Scientist: This site poses a mixed chemical problem: a binder has to cover hydrophobic side chains, satisfy exposed backbone groups and accommodate charges of both signs. The target is an Immunity protein 35 domain-containing protein from Pseudonocardiaceae, possibly just one domain of it, and the binder is a nanobody, numbered sequentially along its chain.

The target sequence is: MELADARTIAQGMLAEIDSPDEPLTLVPAEQVVDIGWAWVFAYTTVRWSTGAADAAPPPGGGPIVVVKDLGRAWMMLGSRDYDEQLAEFAARYGYS

The starting nanobody is: QVQLQESGGGLVQAGGSLRLSCAASGSELKIINSDWDRQAPGKQRELVATILRGGRANYADSVKGRFTISRDNAKNTVYLQMNSLKPEDTAVYYCNAYIKDKDGNLGKYWGQGTQVTVSS

Folding the sequences together gives this model.
Amino acid sequence: MELADARTIAQGMLAEIDSPDEPLTLVPAEQVVDIGWAWVFAYTTVRWSTGAADAAPPPGGGPIVVVKDLGRAWMMLGSRDYDEQLAEFAARYGYS
Amino acid sequence: QVQLQESGGGLVQAGGSLRLSCAASGSELKIINSDWDRQAPGKQRELVATILRGGRANYADSVKGRFTISRDNAKNTVYLQMNSLKPEDTAVYYCNAYIKDKDGNLGKYWGQGTQVTVSS
Repeated sequence: MELADARTIAQGMLAEIDSPDEPLTLVPAEQVVDIGWAWVFAYTTVRWSTGAADAAPPPGGGPIVVVKDLGRAWMMLGSRDYDEQLAEFAARYGYS
Repeated sequence: QVQLQESGGGLVQAGGSLRLSCAASGSELKIINSDWDRQAPGKQRELVATILRGGRANYADSVKGRFTISRDNAKNTVYLQMNSLKPEDTAVYYCNAYIKDKDGNLGKYWGQGTQVTVSS
């Protein structure tokens, strides 16, 4: 699955937590992490991304994972180590 | 609390069909994405089909053209229609879903699995 298609999926996921009062945006393409079997999208508030002096930091939720195989997607838990979450998923499905 | 319940598994002859259901129970929930996986004895769990937000579906090459994933949002249920079944399709089938609950919390949930056995 190409990055552009995966980004469309990630934007759909982000829309579920977005609000007009604090719009969210995915990180630019150069900050997207390719882990081989998935694309990992961080996100932030628009206000934070543009450097607004009074912007709140981004929410504590984890990045969005889009698996290259068939585009399975979810947000990781911010309360757990991200690499451990990715490794657990990879082990479950035999990804490397 | 959100729970996923699979049903529709069983024993079927090669060439036959089964329809699996995965019902999400709970008040005022929204299924965002859902998947069907399978695991045969001694094998890794594999992704079979996924249905995304907005209804886009994708399939593993091994089932493409034979299996159809679908959803009924009013019933919070995901289906896997399995046609032209082969002995190679024998596995435990697991439903997974990424769900937004009544309070807006997002979570990933797994069902307990349903056995599908295809005899030659």

Colleague: Every structure and binding outcome here is computed, and none is measured. The target presents a helical face carrying Asp5, Met13 and Glu16, a strand running through Arg72, Ala73, Trp74 and Met75, a loop bearing Leu70, and a helix with Arg92 and Tyr93. The nanobody meets them with its three CDR loops and part of its framework.

Scientist: Quick sanity check on Y98L in the nanobody's CDR3: gain, loss or wash?

Colleague: A large predicted loss. Tyr98 lies against the target's Met13, Trp74 and Met75 and hydrogen-bonds to the Met75 backbone. With leucine, no reliable binding arrangement emerges. Leucine is hydrophobic enough for those neighbours, but its side chain cannot hydrogen-bond, which may be the problem.

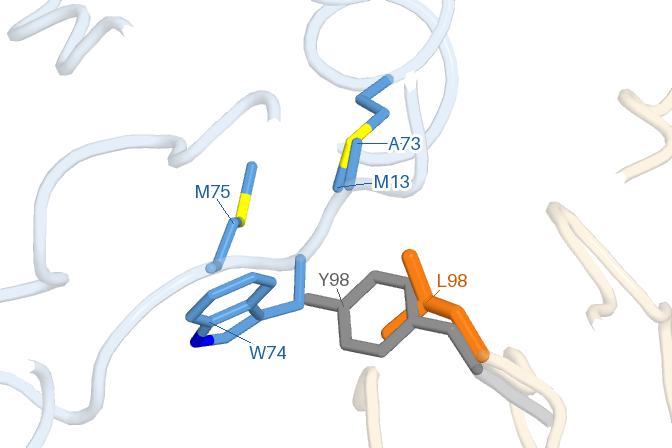
Y98L beside target Met13, Ala73, Trp74 and Met75, with the old side chain gray, the new one orange and target residues blue. Each close-up shows one of several predicted models, with close polar atoms joined by dashes; the discussion ignores those that don't recur across predictions.

Scientist: Is a mutant combining D35W, Y59F and Y98F predicted to bind less well than the start?

Colleague: Yes, it is predicted to bind far less well, and the complex becomes uncertain. The mutations remove the salt bridge from CDR1's Asp35 to target Arg72, the hydroxyl of Tyr98, and the hydroxyl of Tyr59, a CDR2 residue that only grazes target Leu70. Since they come together, none can be blamed individually.

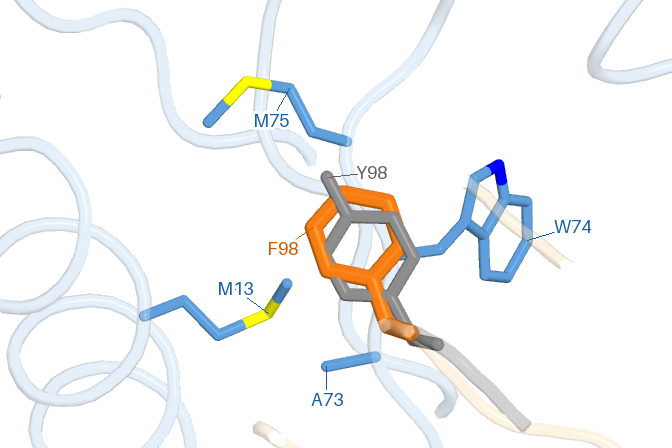
Y98F with target Met13, Ala73, Trp74 and Met75.

Scientist: Say we engineered D35R alone into the binder. Gain, loss or no real change?

Colleague: A heavy loss in the prediction, with no convincing fit to the target. Asp35 both rests against target Arg72 and pairs with its charge. Arginine would put a longer, positive side chain there, presumably turning attraction into repulsion.

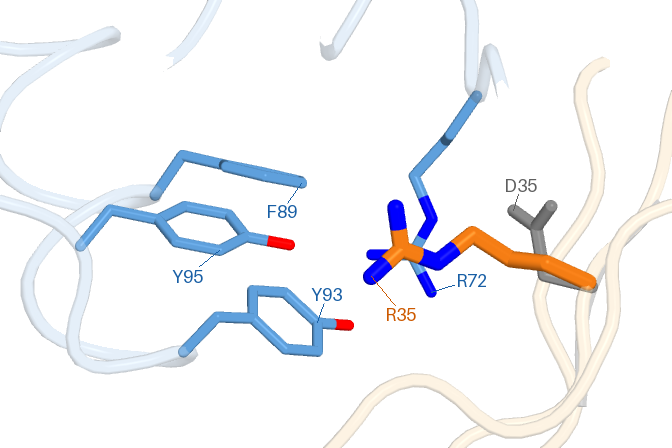
D35R laid onto the earlier design's pose, near target Arg72, Phe89, Tyr93 and Tyr95.

Scientist: Is binding impaired by N33L in CDR1?

Colleague: Yes, it is predicted to be severely impaired. Asn33 hydrogen-bonds to the backbone of target Ala73, and the leucine mutant finds no dependable placement. Leucine is similar in size but lacks the amide, so it may cover a polar backbone group without satisfying it.

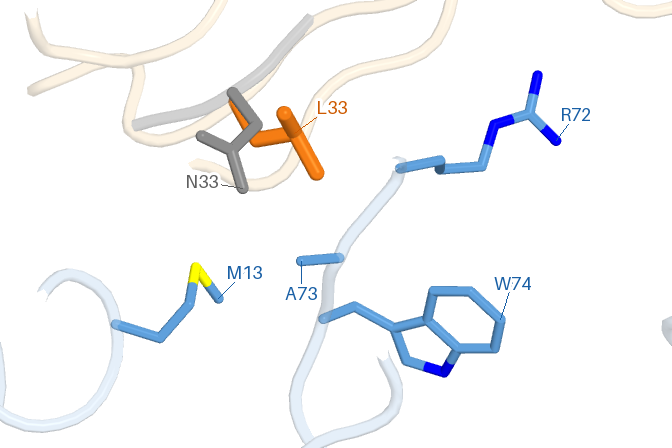
N33L superposed on the earlier design's pose, with target Met13, Arg72, Ala73 and Trp74.

Scientist: Should N33S, Y98V and L106Y go into an affinity-maturation round together?

Colleague: No, the set is predicted to undermine binding badly, leaving the complex unresolved. Serine shortens the side chain that reaches target Ala73, valine gives up Tyr98's ring and hydroxyl, and tyrosine adds bulk where CDR3's Leu106 touches target Ile17 and Met75. Any of these could contribute. The starting sequence remains the working design.

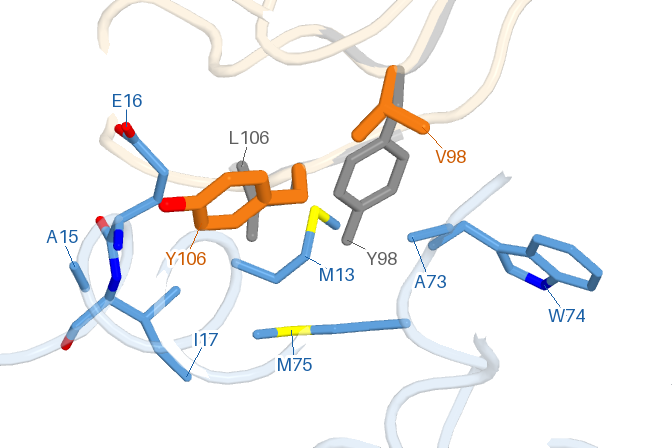
L106Y and Y98V placed on the earlier design's pose, near target Met13, Glu16, Ile17, Trp74 and Met75.

Scientist: What about Y98N: gain, loss or wash?

Colleague: A predicted gain, so Y98N enters the working design. Asn98 keeps contact with target Met13 and Trp74, lets go of Met75, and hydrogen-bonds to the backbone of Ala73 instead. Tyrosine and asparagine can both bond to this strand, whereas the leucine, phenylalanine and valine side chains cannot. That suggests a polar group matters more than bulk, although the last two appear only in combinations.

Elsewhere, the binder's Thr50 gains a hydrogen bond to the target's Leu70 backbone and contact with Arg72, while binder Gln44 loses its bond to the Ala91 backbone. The binder's Lys108 also sheds a close approach to the like-charged Arg72 and meets target Phe89.

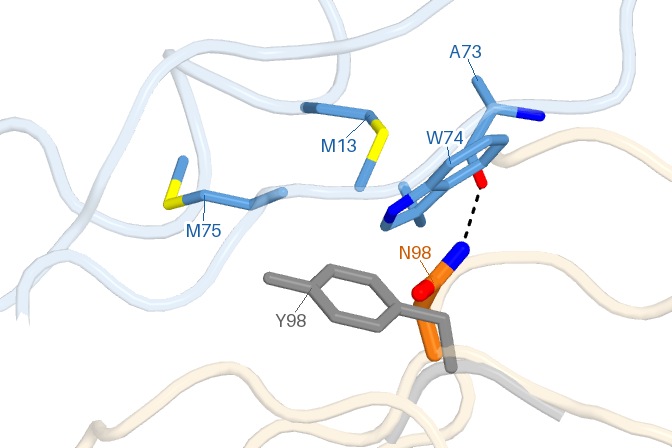
Y98N with target Met13, Ala73, Trp74 and Met75.

Scientist: Would an L106D mutant be expected to bind less well than this working design?

Colleague: Yes, much weaker binding is predicted, with no trustworthy docking. Leu106 now leans on target Met75. A short carboxylate is a poor partner for methionine and is costly to strip of water, so this spot probably wants a nonpolar side chain.

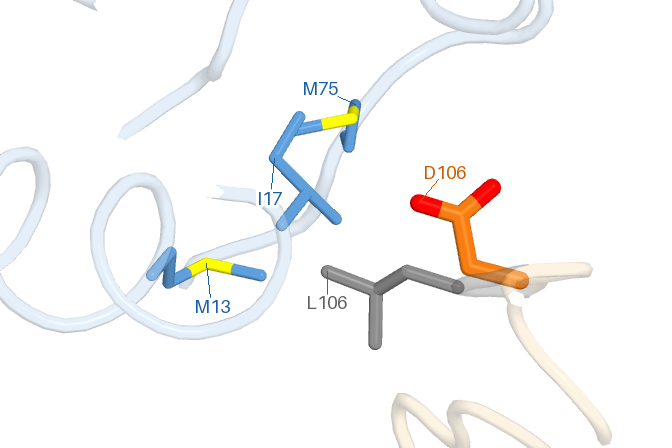
L106D laid over the earlier design's pose, beside target Met13, Ile17 and Met75.

Scientist: Suppose we put K30Y into CDR1. Which way does binding go?

Colleague: Down, according to the prediction. Lys30 lies along target Glu16 and forms a salt bridge with it. Tyr30 still hydrogen-bonds to Glu16, but a neutral hydroxyl seems an inadequate substitute for the charge. Although binder Ile32 picks up target Met13, CDR2 loosens: Thr50 leaves target Leu70, and Leu52 leaves target Ile9.

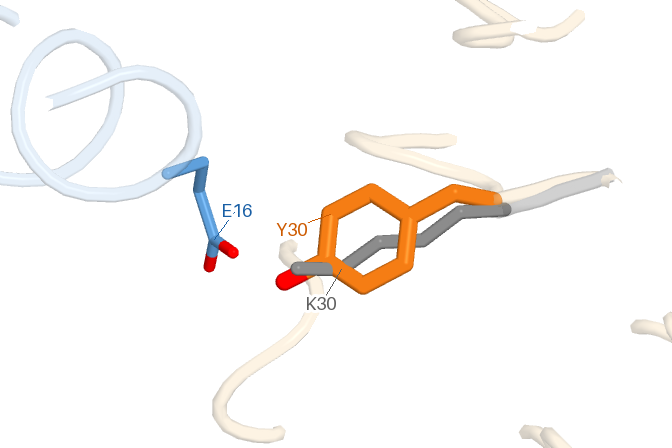
K30Y and target Glu16, with the old binder laid onto the new pose.

Scientist: Does N58Y in CDR2 impair binding?

Colleague: Yes, predicted binding drops sharply. Asn58 nestles against target Leu70 and hydrogen-bonds to its backbone, while the tyrosine mutant has no well-defined place on the target. The ring may be too large, holding its hydroxyl too far out to make the same bond.

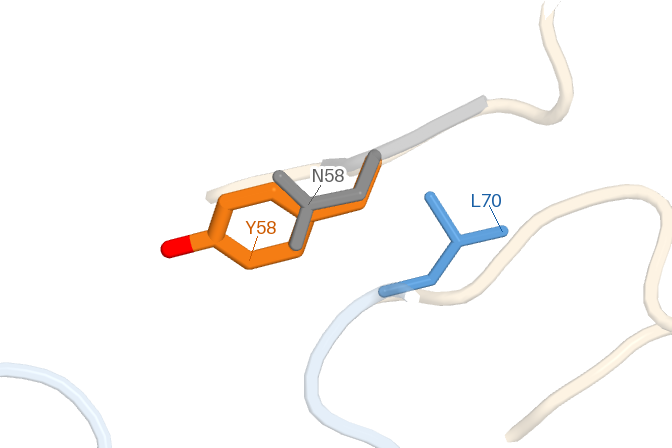
N58Y superposed on the earlier design's pose, next to target Leu70.

Scientist: Is D35K a candidate for affinity maturation?

Colleague: No, it is predicted to damage binding greatly, and again the complex is uncertain. Like arginine, lysine replaces Asp35's salt bridge with a positive charge facing target Arg72. The two results together suggest that this position needs its acid, or at least cannot take a long basic side chain.

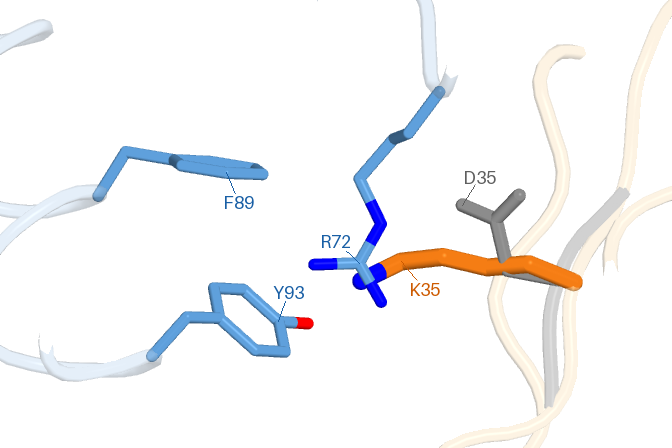
D35K placed on the earlier design's pose, near target Arg72, Phe89 and Tyr93.

Scientist: A quick check on N58T: better, worse or level?

Colleague: Worse in the prediction, though less so than tyrosine. Thr58 preserves the hydrogen bond to the target's Leu70 backbone but loses the snug contact with that residue. Binder Thr50 also loses its Leu70 bond and its contact with Arg72, and binder Arg53 lifts off target Gly12. Asparagine's shape apparently matters as well as its hydrogen bond.

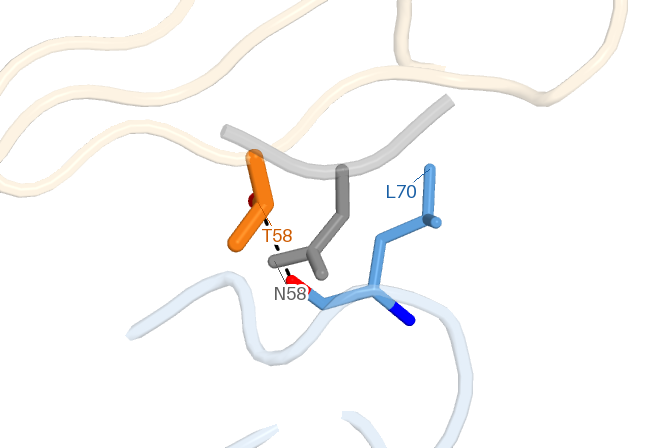
N58T beside target Leu70.

Scientist: Would Y59F by itself be expected to weaken binding?

Colleague: No, comparable binding is predicted. Either ring only brushes target Leu70, so the hydroxyl seems to contribute little. That points toward D35W or Y98F as the trouble in the earlier triple mutant, though the background differs. We keep Tyr59.

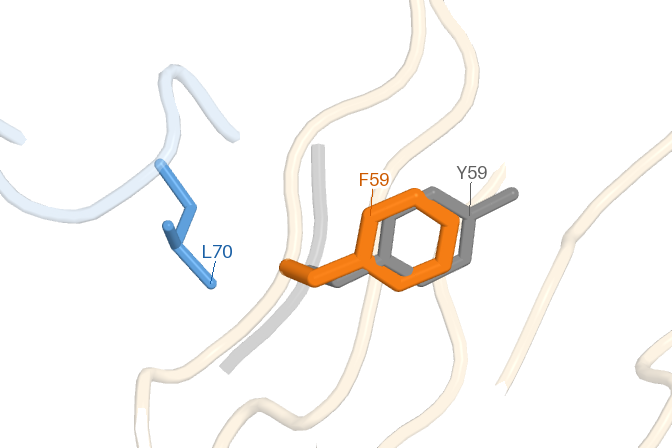
Y59F beside target Leu70.

Scientist: Say we introduced G104A in CDR3. Gain, loss or no real change?

Colleague: No real change is predicted. Glycine and alanine alike make only glancing contact with target Ile17, so the extra methyl apparently has room but little to do. It is not carried forward.

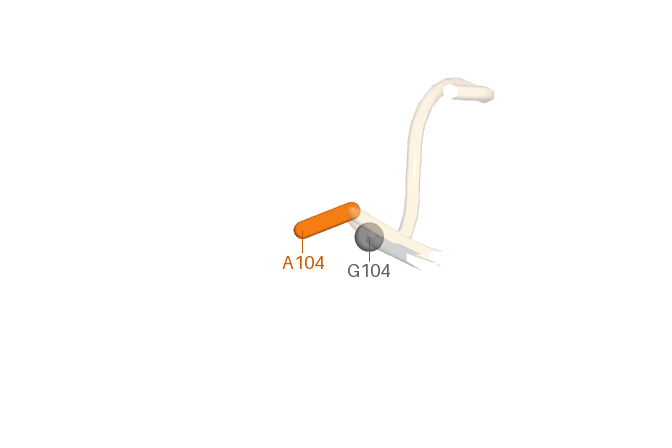
G104A, with no target residue close enough to be drawn.

Scientist: Is binding impaired by K30S?

Colleague: Yes, it is predicted to be impaired. Serine is short and uncharged, and it makes no lasting contact with the target, so Lys30's salt bridge to Glu16 goes unreplaced. Binder Arg53 also leaves target Gly12, and binder Arg56 loses its salt bridge to Asp5. As with tyrosine, the missing positive charge is a likely cause.

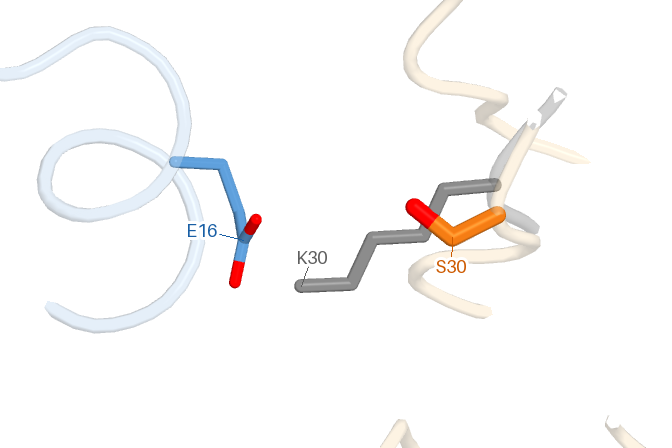
K30S with target Glu16.

Scientist: Should K108E in CDR3 go into the maturation round?

Colleague: Yes, it is predicted to boost binding, and it joins Y98N in the working design. Lys108 touches target Trp74 and Phe89 but forms no salt bridge. Glu108 keeps the Trp74 contact and pairs with Arg72, which already has the binder's Asp35 and Asp37 as partners. That extra charge pair is the probable benefit.

In the framework, Gln44 regains its bond to the target's Ala91 backbone and meets Tyr93 and Gly94. Binder Trp110 loses a hydrogen bond to Tyr93, and Arg53 comes off Gly12.

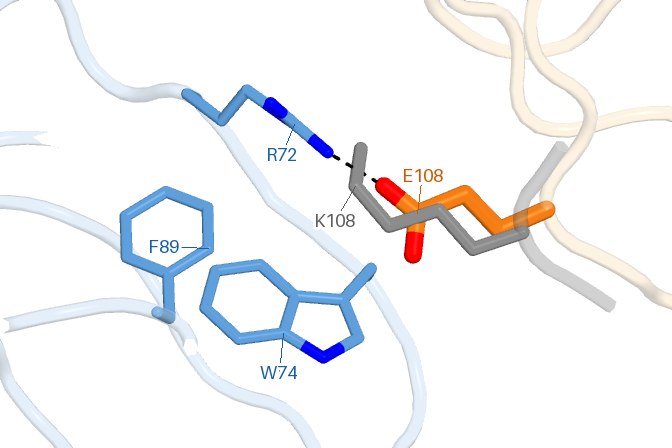
K108E with target Arg72, Trp74 and Phe89.

Scientist: Now R56H in CDR2: gain, loss or wash?

Colleague: A predicted loss. Arg56 forms a salt bridge with target Asp5, whereas histidine, shorter and mostly neutral, only skims Ile9. Binder Thr50 also loses target Leu70, and Leu47 loses Tyr93. CDR1 gains hydrogen bonds from Lys30 and Asn33 to the target's Glu16 and Ala73 backbones, but these apparently do not compensate.

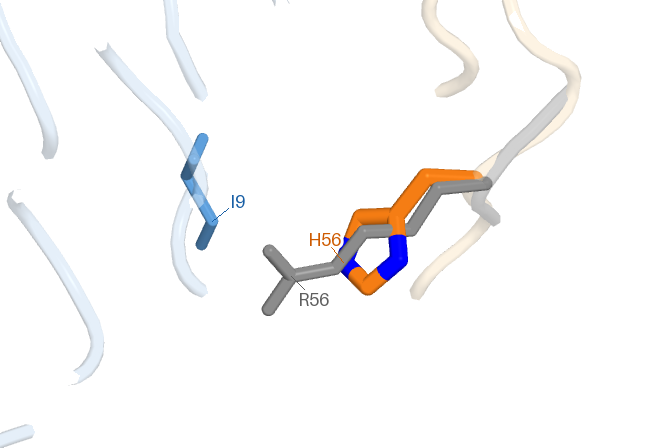
R56H near target Ile9, with the old binder laid onto the new pose.

Scientist: Would a mutant with K30R, D103R and G107E be expected to bind less well than the working design?

Colleague: No, better binding is expected, and all three are kept. Arg30 preserves the salt bridge to target Glu16, while CDR3 positions 103 and 107 have no persistent target contact before or after. Binder Arg53 returns to target Gly12, and Lys100 settles against Glu16. The contacts do not clearly explain the gain, and no single mutation can take the credit.

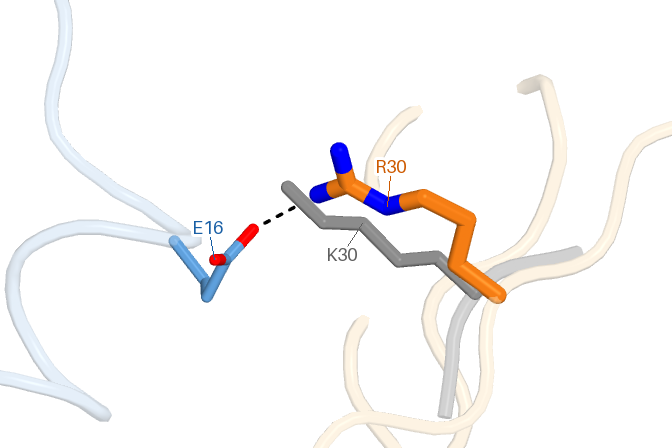
K30R with target Glu16.

Scientist: Which design comes out best overall?

Colleague: That mutant, carrying K30R, Y98N, D103R, G107E and K108E. It is predicted to bind far better than the start, with a confidently modelled interface.

Its sequence is: QVQLQESGGGLVQAGGSLRLSCAASGSELRIINSDWDRQAPGKQRELVATILRGGRANYADSVKGRFTISRDNAKNTVYLQMNSLKPEDTAVYYCNANIKDKRGNLEEYWGQGTQVTVSS

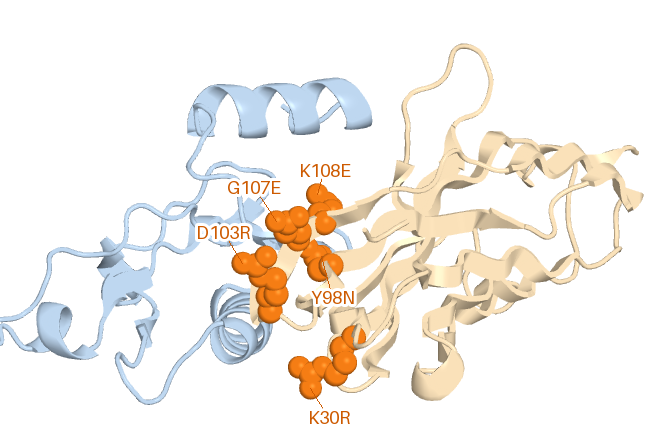
The whole final complex, with the target pale blue, the binder pale orange and side chains that differ from the start as orange spheres.

Scientist: So what does this target want from a binder?

Colleague: The predictions favor matching its charges locally. Target Arg72 takes acids at binder positions 35, 37 and 108. Target Glu16 takes lysine or arginine at 30, supported by Arg53 and Lys100, and target Asp5 takes arginine at 56. Positions 37, 53 and 100 are never varied, so their case rests on modelled contacts alone.

The target's exposed backbone favors compact amides, with binder Asn98 at Ala73 and Asn58 at Leu70. Binder Asn33 is also worth keeping, although its hydrogen bond is absent from the final model. Binder Leu106 gives target Ile17 and Met75 a nonpolar partner, while positions 59 and 104 tolerate the small changes tried.

The predictions argue against a positive charge at 35, an acid at 106, neutral replacements at 30 or 56, a bulky ring at 58, and leucine at 33 or 98, where a hydrophobic side chain would face the target's backbone with no hydrogen bond to offer.